The target is a bacterial PIN domain-containing protein: MSRYKVLVDSSVWIQYFKKGKLPILDRLIEENLICVNELILTELIPILKKQQHYVAIDSLNSLELIPLKIDWELIREYQFMNLKNGINKVGIPDLMILQQAIEEKMTLYTLDKHFELMNEIYNFELVGKS

The starting antibody Fv, with heavy (H:) and light (L:) chains each numbered sequentially, is: VH: QVQLVQSGAEVKKPGSSVKVSCKASGYTFTDYDIHWVRQAPGQGLEWMGEINPLIDDTDYNQRFKGRVTITADESTSTAYMELSSLRSEDTAVYYCARAGNDYSDDLDIWGQGTLVTVSS VL: DIVMTQTPLSLSVTPGQPASISCRSSQSPPNPVVLSFLHWYLQKPGQSPQLLIYEESELASGVPDRFSGSGSGTDFTLKISRVEAEDVGVYYCMQQLGTTSTFGQGTKLEIK

The predicted pose of the binder on its target:
Amino acid sequence: MSRYKVLVDSSVWIQYFKKGKLPILDRLIEENLICVNELILTELIPILKKQQHYVAIDSLNSLELIPLKIDWELIREYQFMNLKNGINKVGIPDLMILQQAIEEKMTLYTLDKHFELMNEIYNFELVGKS
Amino acid sequence: QVQLVQSGAEVKKPGSSVKVSCKASGYTFTDYDIHWVRQAPGQGLEWMGEINPLIDDTDYNQRFKGRVTITADESTSTAYMELSSLRSEDTAVYYCARAGNDYSDDLDIWGQGTLVTVSS
Amino acid sequence: DIVMTQTPLSLSVTPGQPASISCRSSQSPPNPVVLSFLHWYLQKPGQSPQLLIYEESELASGVPDRFSGSGSGTDFTLKISRVEAEDVGVYYCMQQLGTTSTFGQGTKLEIK
């Protein structure tokens, strides 16, 4: 486990930008433990740009960017294994996040319940699950 | 079809509590926040609070001073609003509504409303 | 505390004429990380409210394009290019800001 690298997905960022109250995220920001990828930035920056939140955009762009390298055959295998285990309706973006969390040995901070289910099958760490 | 169906009208005495249910159907319950809004007779809309049923996160209008409690039961796809220490001015139609977007509280689907009458 | 002020509170319009409703927030623009949105609702007589416009200017599903919304910061406007009989009701703005959503007082639209 990379205990000092936390991938924070869009579900957490969306909740944070909507409500501004995620103490775990605030701590991770203060400790400079957060990383992002291009998928996450692509999901967040358009709405921030529309609302002219340029300080937030600059802050996101200052975070450690972990390159995505998608193995599409592995993505198909993840979805097959998910379906075999009764885990349904997992979107392709989430499978990309899953691949990266596993391969880069990053802890994932997410609010999406699919990752709790997938954590029972795949070896990766979730924030809030010790 | 997406819909929110609320429990029926109630008559309550001052000082008691009321719990209104809001059953969701036609969509994945935990994907959308549920809001509660009330309207006293002849008055405007008043926001009471909300719940994100995925993470059980709630926010309340401070004007209710802890008298409102909003909960959700994922297994039944039902949200609840409980208002305690009822007063006559709590007589109103109580609505639940769904926020239709990840970012915004665009209340796109509304329940039919539940009349709560508080009489002395 | 946010106060949403709608003007006018009542509006009487001849059919086919335009109408304009203003909504003003008492609070300055939000901090740079918290999103802020303004939505418009119509409550027709005897009905639940219905979403007209979300995120300042986006038409809700099934809403005719004679409705439009604009504004940013603290000042927002709903316009109806040509009022029809079916537009009668009470119009509410609602601001979403952080942990709080707040309705305006409402604007009653009547046909003259």

All structures and effects on binding are computational predictions, not measurements.

Design 1 introduces H:I55F, H:D105E and L:L35Y into the starting Fv and is predicted to bind far worse. In the parent sequence (the best so far), H:I55 grazes target Q15 and L111, and H:D105 forms a salt bridge with K18 (target residues carry no prefix). L:L35 lies against F17 and Q51 and makes a main-chain hydrogen bond with F17. The variant has no reliable pose, so the effects of added bulk, a longer acid and a new hydroxyl cannot be separated.

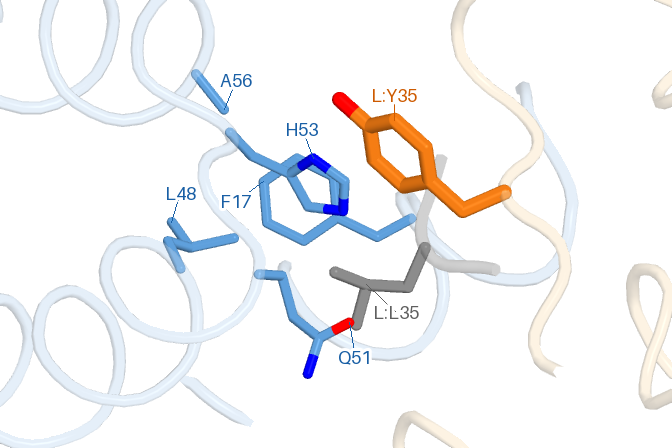
L:L35Y with F17, L48, Q51, H53 and A56, showing the old side chain in gray, the new one in orange and target residues in blue. Throughout, dashed lines are the polar contacts of just the one model drawn; some don't hold up in repeat predictions, and the text doesn't count them.

Design 2 combines H:I55W and L:G98Y, and computed binding goes down sharply. Both original residues make only marginal contact, H:I55 with Q15 and L111, and L:G98 with K18 and K19. There may be too little room for large rings, but no dependable model of the complex is available to confirm this.

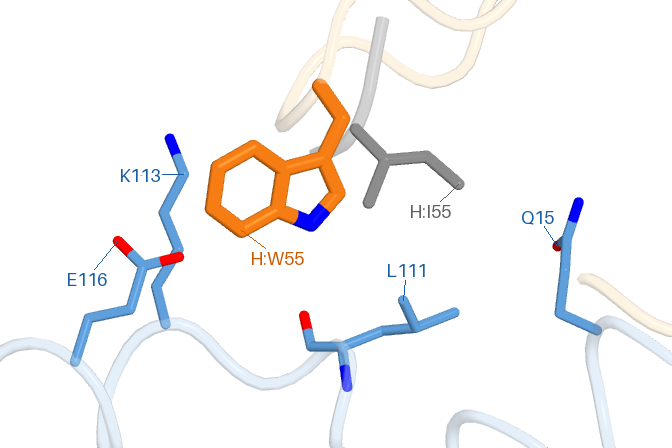
H:I55W, laid onto the parent's pose, with Q15, L111, K113 and E116.

With H:D33T, H:D59N, L:E58R and L:T99R, design 3 is expected to be a much weaker binder. The parent sequence has salt bridges from H:D33 to K18, H:D59 to K19 and K21, and L:E58 to K50, while L:T99 rests on K21. The new contacts are uncertain, but removing acids and adding arginines plausibly works against this lysine-rich surface.

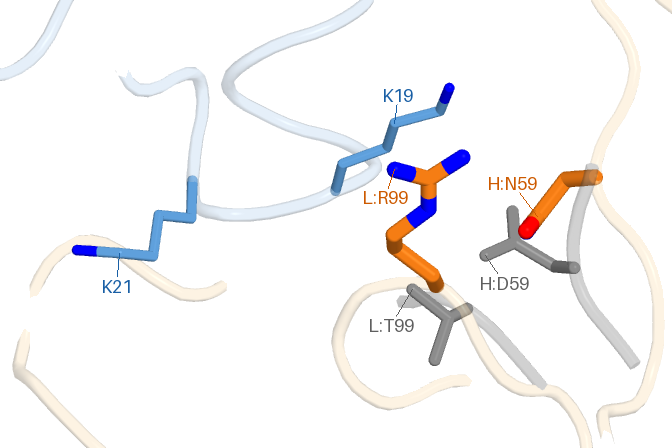
L:T99R and H:D59N with K19 and K21.

Design 4 carries H:D102Y, L:L35N and L:T99D and is predicted to bind much worse. Beforehand, H:D102 skims I14 and K18, L:L35 packs against F17 and Q51, and L:T99 meets K21. A polar asparagine may be a poor partner for the F17 ring, although the variant cannot be placed reliably and any of the substitutions could contribute.

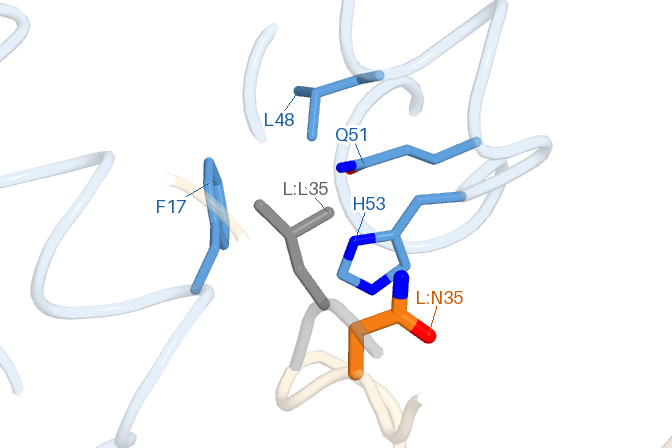
L:L35N with F17, L48, Q51 and H53.

In design 5, with H:D102P and H:S104M, computed binding goes down. Both positions give up light contact with K18, and the proline only brushes I14 and the methionine I47. Elsewhere, salt bridges form from H:E50 to K18 and H:D56 to K113, and H:L54 meets D112, but H:T58 and H:D59 release K21 and H:E74 releases K113. The nonpolar replacements apparently add too little packing to pay for this rearrangement.

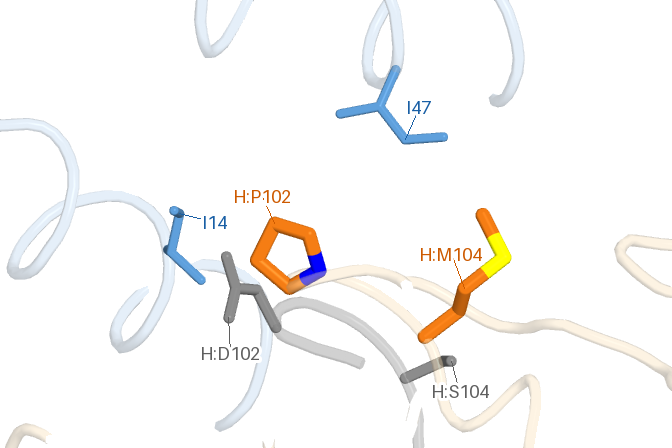
H:D102P and H:S104M with I14 and I47.

Design 6 pairs H:Y103D with L:L35I and is expected to be a far weaker binder. The H:Y103 ring covers I14 and I47 in the parent sequence, a hydrophobic patch that a short, charged aspartate probably cannot satisfy. Isoleucine, which branches nearer the backbone than leucine, may also fit differently against F17. Neither idea can be checked without a trustworthy pose.

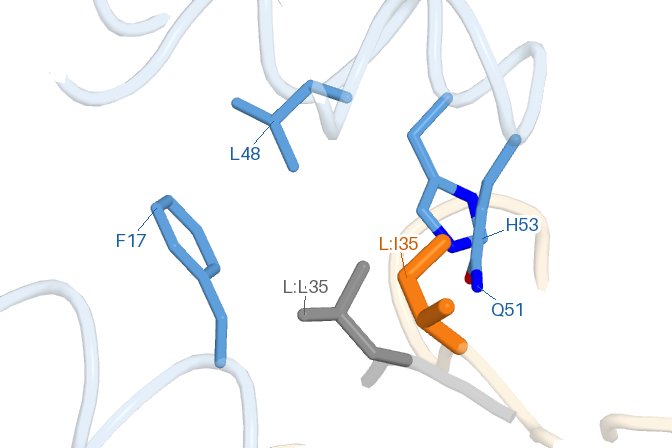
L:L35I, laid onto the parent's pose, with F17, L48, Q51 and H53.

H:D59Q and L:V33M make up design 7, for which computed binding drops steeply. Glutamine lacks the charge that pairs H:D59 with K19 and K21, and methionine puts a longer, flexible chain where L:V33 meets F17. The binding mode is unresolved, and the old contacts do not account for the size of the loss. The starting Fv remains the parent sequence.

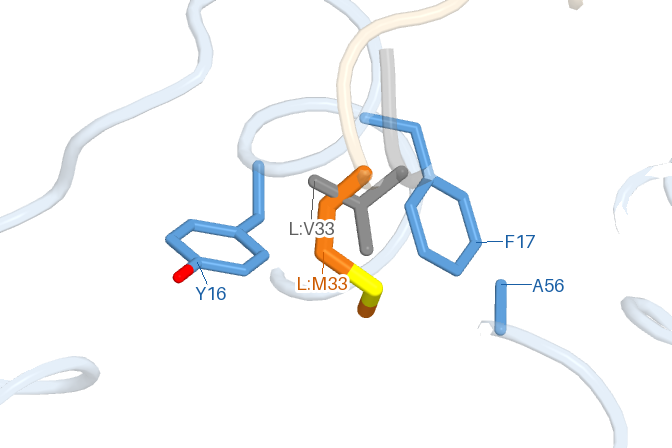
L:V33M with Y16, F17 and A56.

Design 8 carries H:D59Y, H:D102K and L:L35F and is predicted to bind better. L:F35 keeps the leucine's main-chain hydrogen bond and packing, and extends to K18, I47, L48 and H53. Where H:D102 made only glancing contact, H:K102 lies along I14 and forms a salt bridge with E43. H:Y59 trades the salt bridges to K19 and K21 for packing on K19, and the H:T58 backbone loses its hydrogen bond to K21. A better-filled pocket and the new charge pair probably outweigh these losses, though no substitution is tested alone. This design becomes the parent sequence.

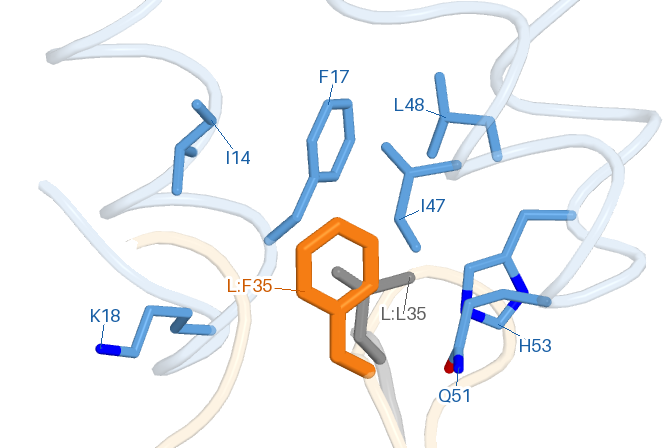
L:L35F with I14, F17, K18, I47, L48, Q51 and H53.

Design 9 adds L:N31S and L:V33F, and computed binding goes down. L:S31 loses the asparagine's faint contact with G20, and L:F33 settles on V55 and A56 instead of F17. In the heavy chain, H:L54 and H:E74 let go of K113, which now hydrogen-bonds to the H:P53 backbone, while H:I55 packs against L111 and H:Y59 hydrogen-bonds to Q15. These distant changes suggest that the Fv shifts to accommodate the pair.

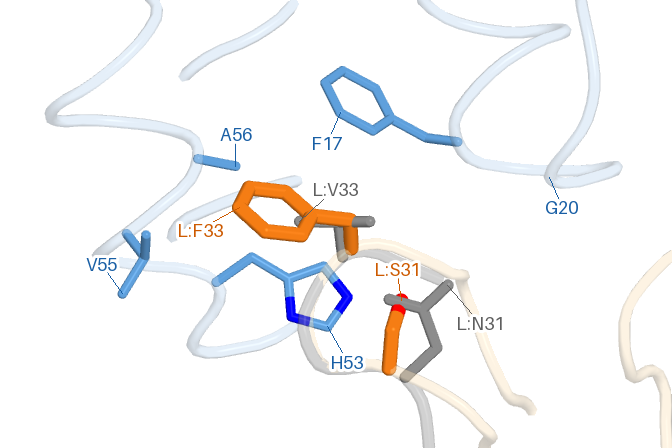
L:V33F and L:N31S with F17, G20, H53, V55 and A56.

Design 10 applies H:Y32D, H:Y59D, H:N101G and L:P29N to design 8 and is expected to be a stronger binder. The restored H:D59 replaces packing on K19 with a salt bridge. H:32 and L:29 have no stable target contact before or after, and H:G101 loses a slight contact with K18. H:K102 gains packing against E43, while the L:G98 backbone loses a hydrogen bond to K19. The recovered charge pair is a plausible contributor, as is altered loop flexibility. All four substitutions are carried forward.

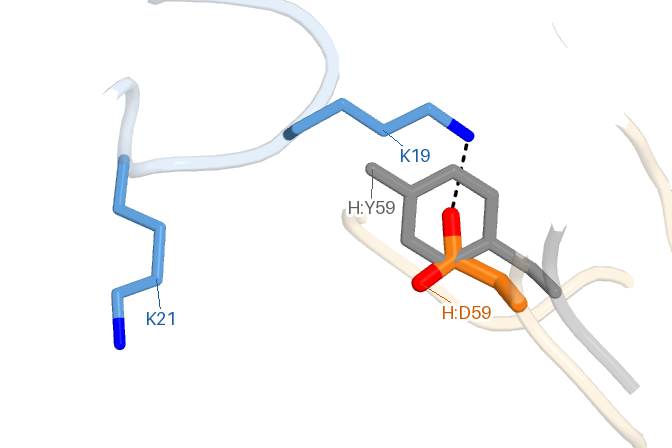
H:Y59D with K19 and K21.

Design 11 repeats L:N31S and L:V33F on this parent sequence, and computed binding goes up. Here L:V33 only grazes F17, H53 and A56, whereas L:F33 packs against Y16, F17 and G20. L:31 stays in light contact with H53. The ring now finds aromatic partners that it missed in design 9, which suggests that its value depends on how the surrounding sequence positions the loop. The pair joins the parent sequence.

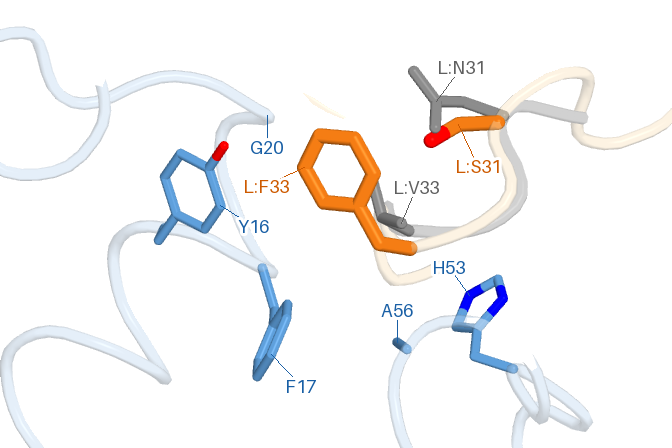
L:V33F and L:N31S with Y16, F17, G20, H53 and A56.

With H:Y103I, H:S104E, L:V34Y and L:G98E, design 12 is predicted to bind far worse. In the parent sequence, H:Y103 covers I14 and I47 and hydrogen-bonds to the E43 backbone, a combination that isoleucine is unlikely to reproduce. L:V34 makes a backbone hydrogen bond to H53, H:S104 brushes K18, and L:G98 brushes K18 and K19. No credible pose emerges, so the cause stays open, but placing acids near lysines is evidently not sufficient.

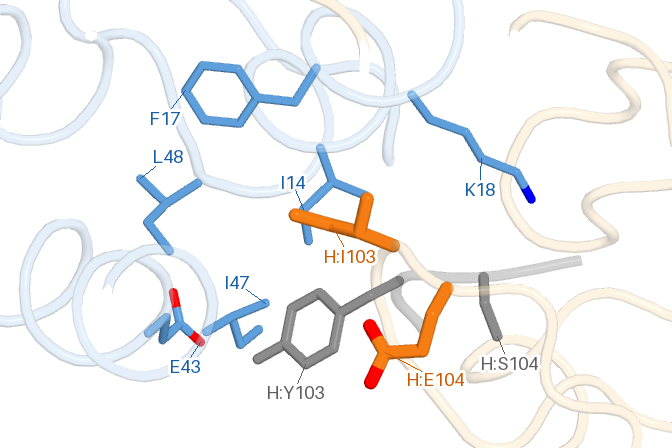
H:Y103I and H:S104E with I14, F17, K18, E43, I47 and L48.

Design 13 contains H:K102D, H:L107F and L:F33G and is expected to be a weaker binder. H:D102 loses the E43 salt bridge and scarcely reaches I14, while L:G33 exchanges the ring's packing for faint contact with F17 and H53. H:107 has no lasting contact in either form. Hydrogen bonds from H:N52 to Q15, H:Y103 to E43 and L:P32 to H53 disappear, although L:F35 gains L48 and H53. The result is consistent with useful roles for H:K102 and L:F33, without separating them.

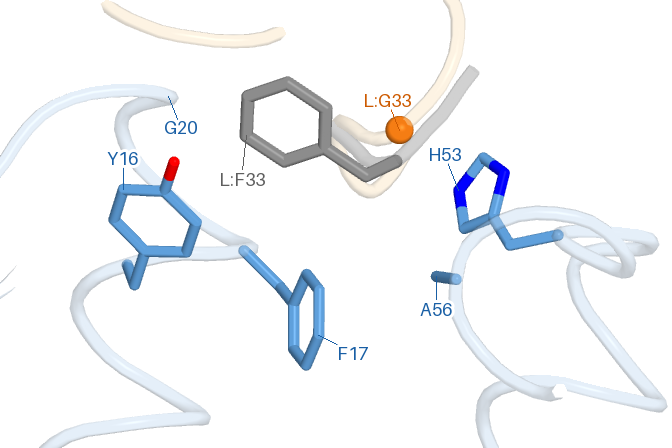
L:F33G with Y16, F17, G20, H53 and A56.

Design 14 introduces H:N52S, H:D57G, L:N29M and L:Q96L, and computed binding goes down by a wide margin. The shorter heavy-chain residues lose the H:N52 hydrogen bond and the slight H:D57 contact with Q15. L:M29 packs against H53, which the asparagine only skimmed, and L:96 remains at the edge of K18. H:L54 moves its packing from L111 and K113 to D112, the H:P53 and H:L54 backbones hydrogen-bond to K113, and L:F33 loses G20. Releasing Q15 may let the heavy-chain loop slip.

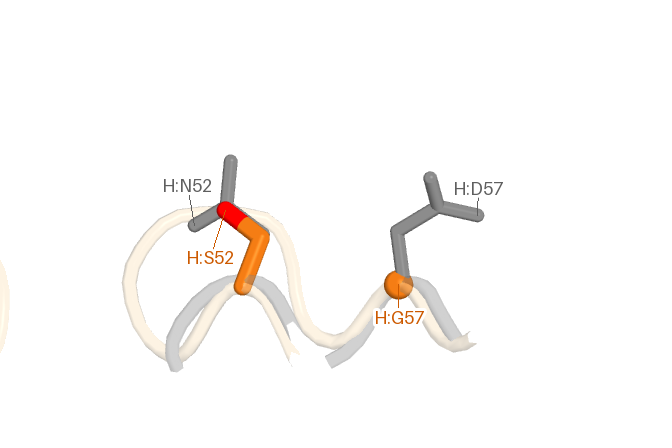
H:D57G and H:N52S, with the old binder laid onto the new pose and no target residue close enough to be drawn.

Design 11 is the best overall and is predicted to bind far better than the starting Fv. It retains H:Y32D, H:N101G, H:D102K, L:P29N, L:N31S, L:V33F and L:L35F.

Its sequence is: VH: QVQLVQSGAEVKKPGSSVKVSCKASGYTFTDDDIHWVRQAPGQGLEWMGEINPLIDDTDYNQRFKGRVTITADESTSTAYMELSSLRSEDTAVYYCARAGGKYSDDLDIWGQGTLVTVSS VL: DIVMTQTPLSLSVTPGQPASISCRSSQSNPSPFVFSFLHWYLQKPGQSPQLLIYEESELASGVPDRFSGSGSGTDFTLKISRVEAEDVGVYYCMQQLGTTSTFGQGTKLEIK

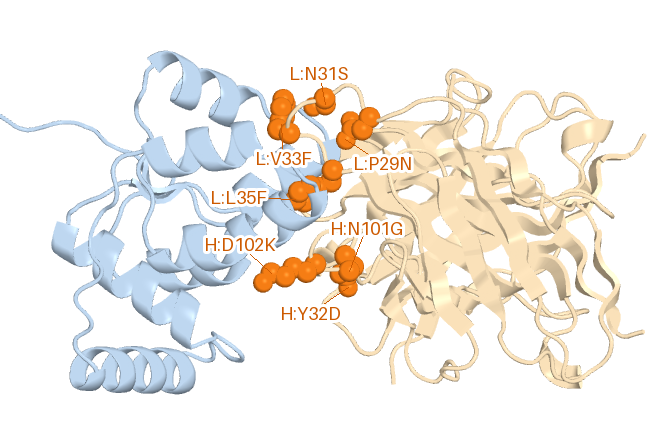
The final complex, with the target in pale blue, the binder in pale orange and side chains that differ from the start as orange spheres.

The predictions favor aromatic side chains on the target's hydrophobic surface: phenylalanine at L:35 against F17, K18, I47 and Q51, tyrosine at H:103 over I14 and I47, and, where the surrounding sequence allows, phenylalanine at L:33 beside Y16 and F17. L:F37 and H:L54 add packing, and the backbones of L:P32, L:V34 and L:S36 hydrogen-bond to H53 or Q51.

Around this core, they favor locally matched charges: acids at H:50 and H:59 for K19, at H:105 for K18 and at H:74 for K113, but lysine at H:102 for E43. Asparagine at H:52 supplies a hydrogen bond to Q15.

They disfavor stripping several acids while adding arginines near the lysines, replacing H:Y103, placing polar groups at L:35, enlarging H:55 or L:98, and shortening the residues facing Q15. Each caution rests on designs with multiple substitutions, so it applies more firmly to those combinations than to any single position.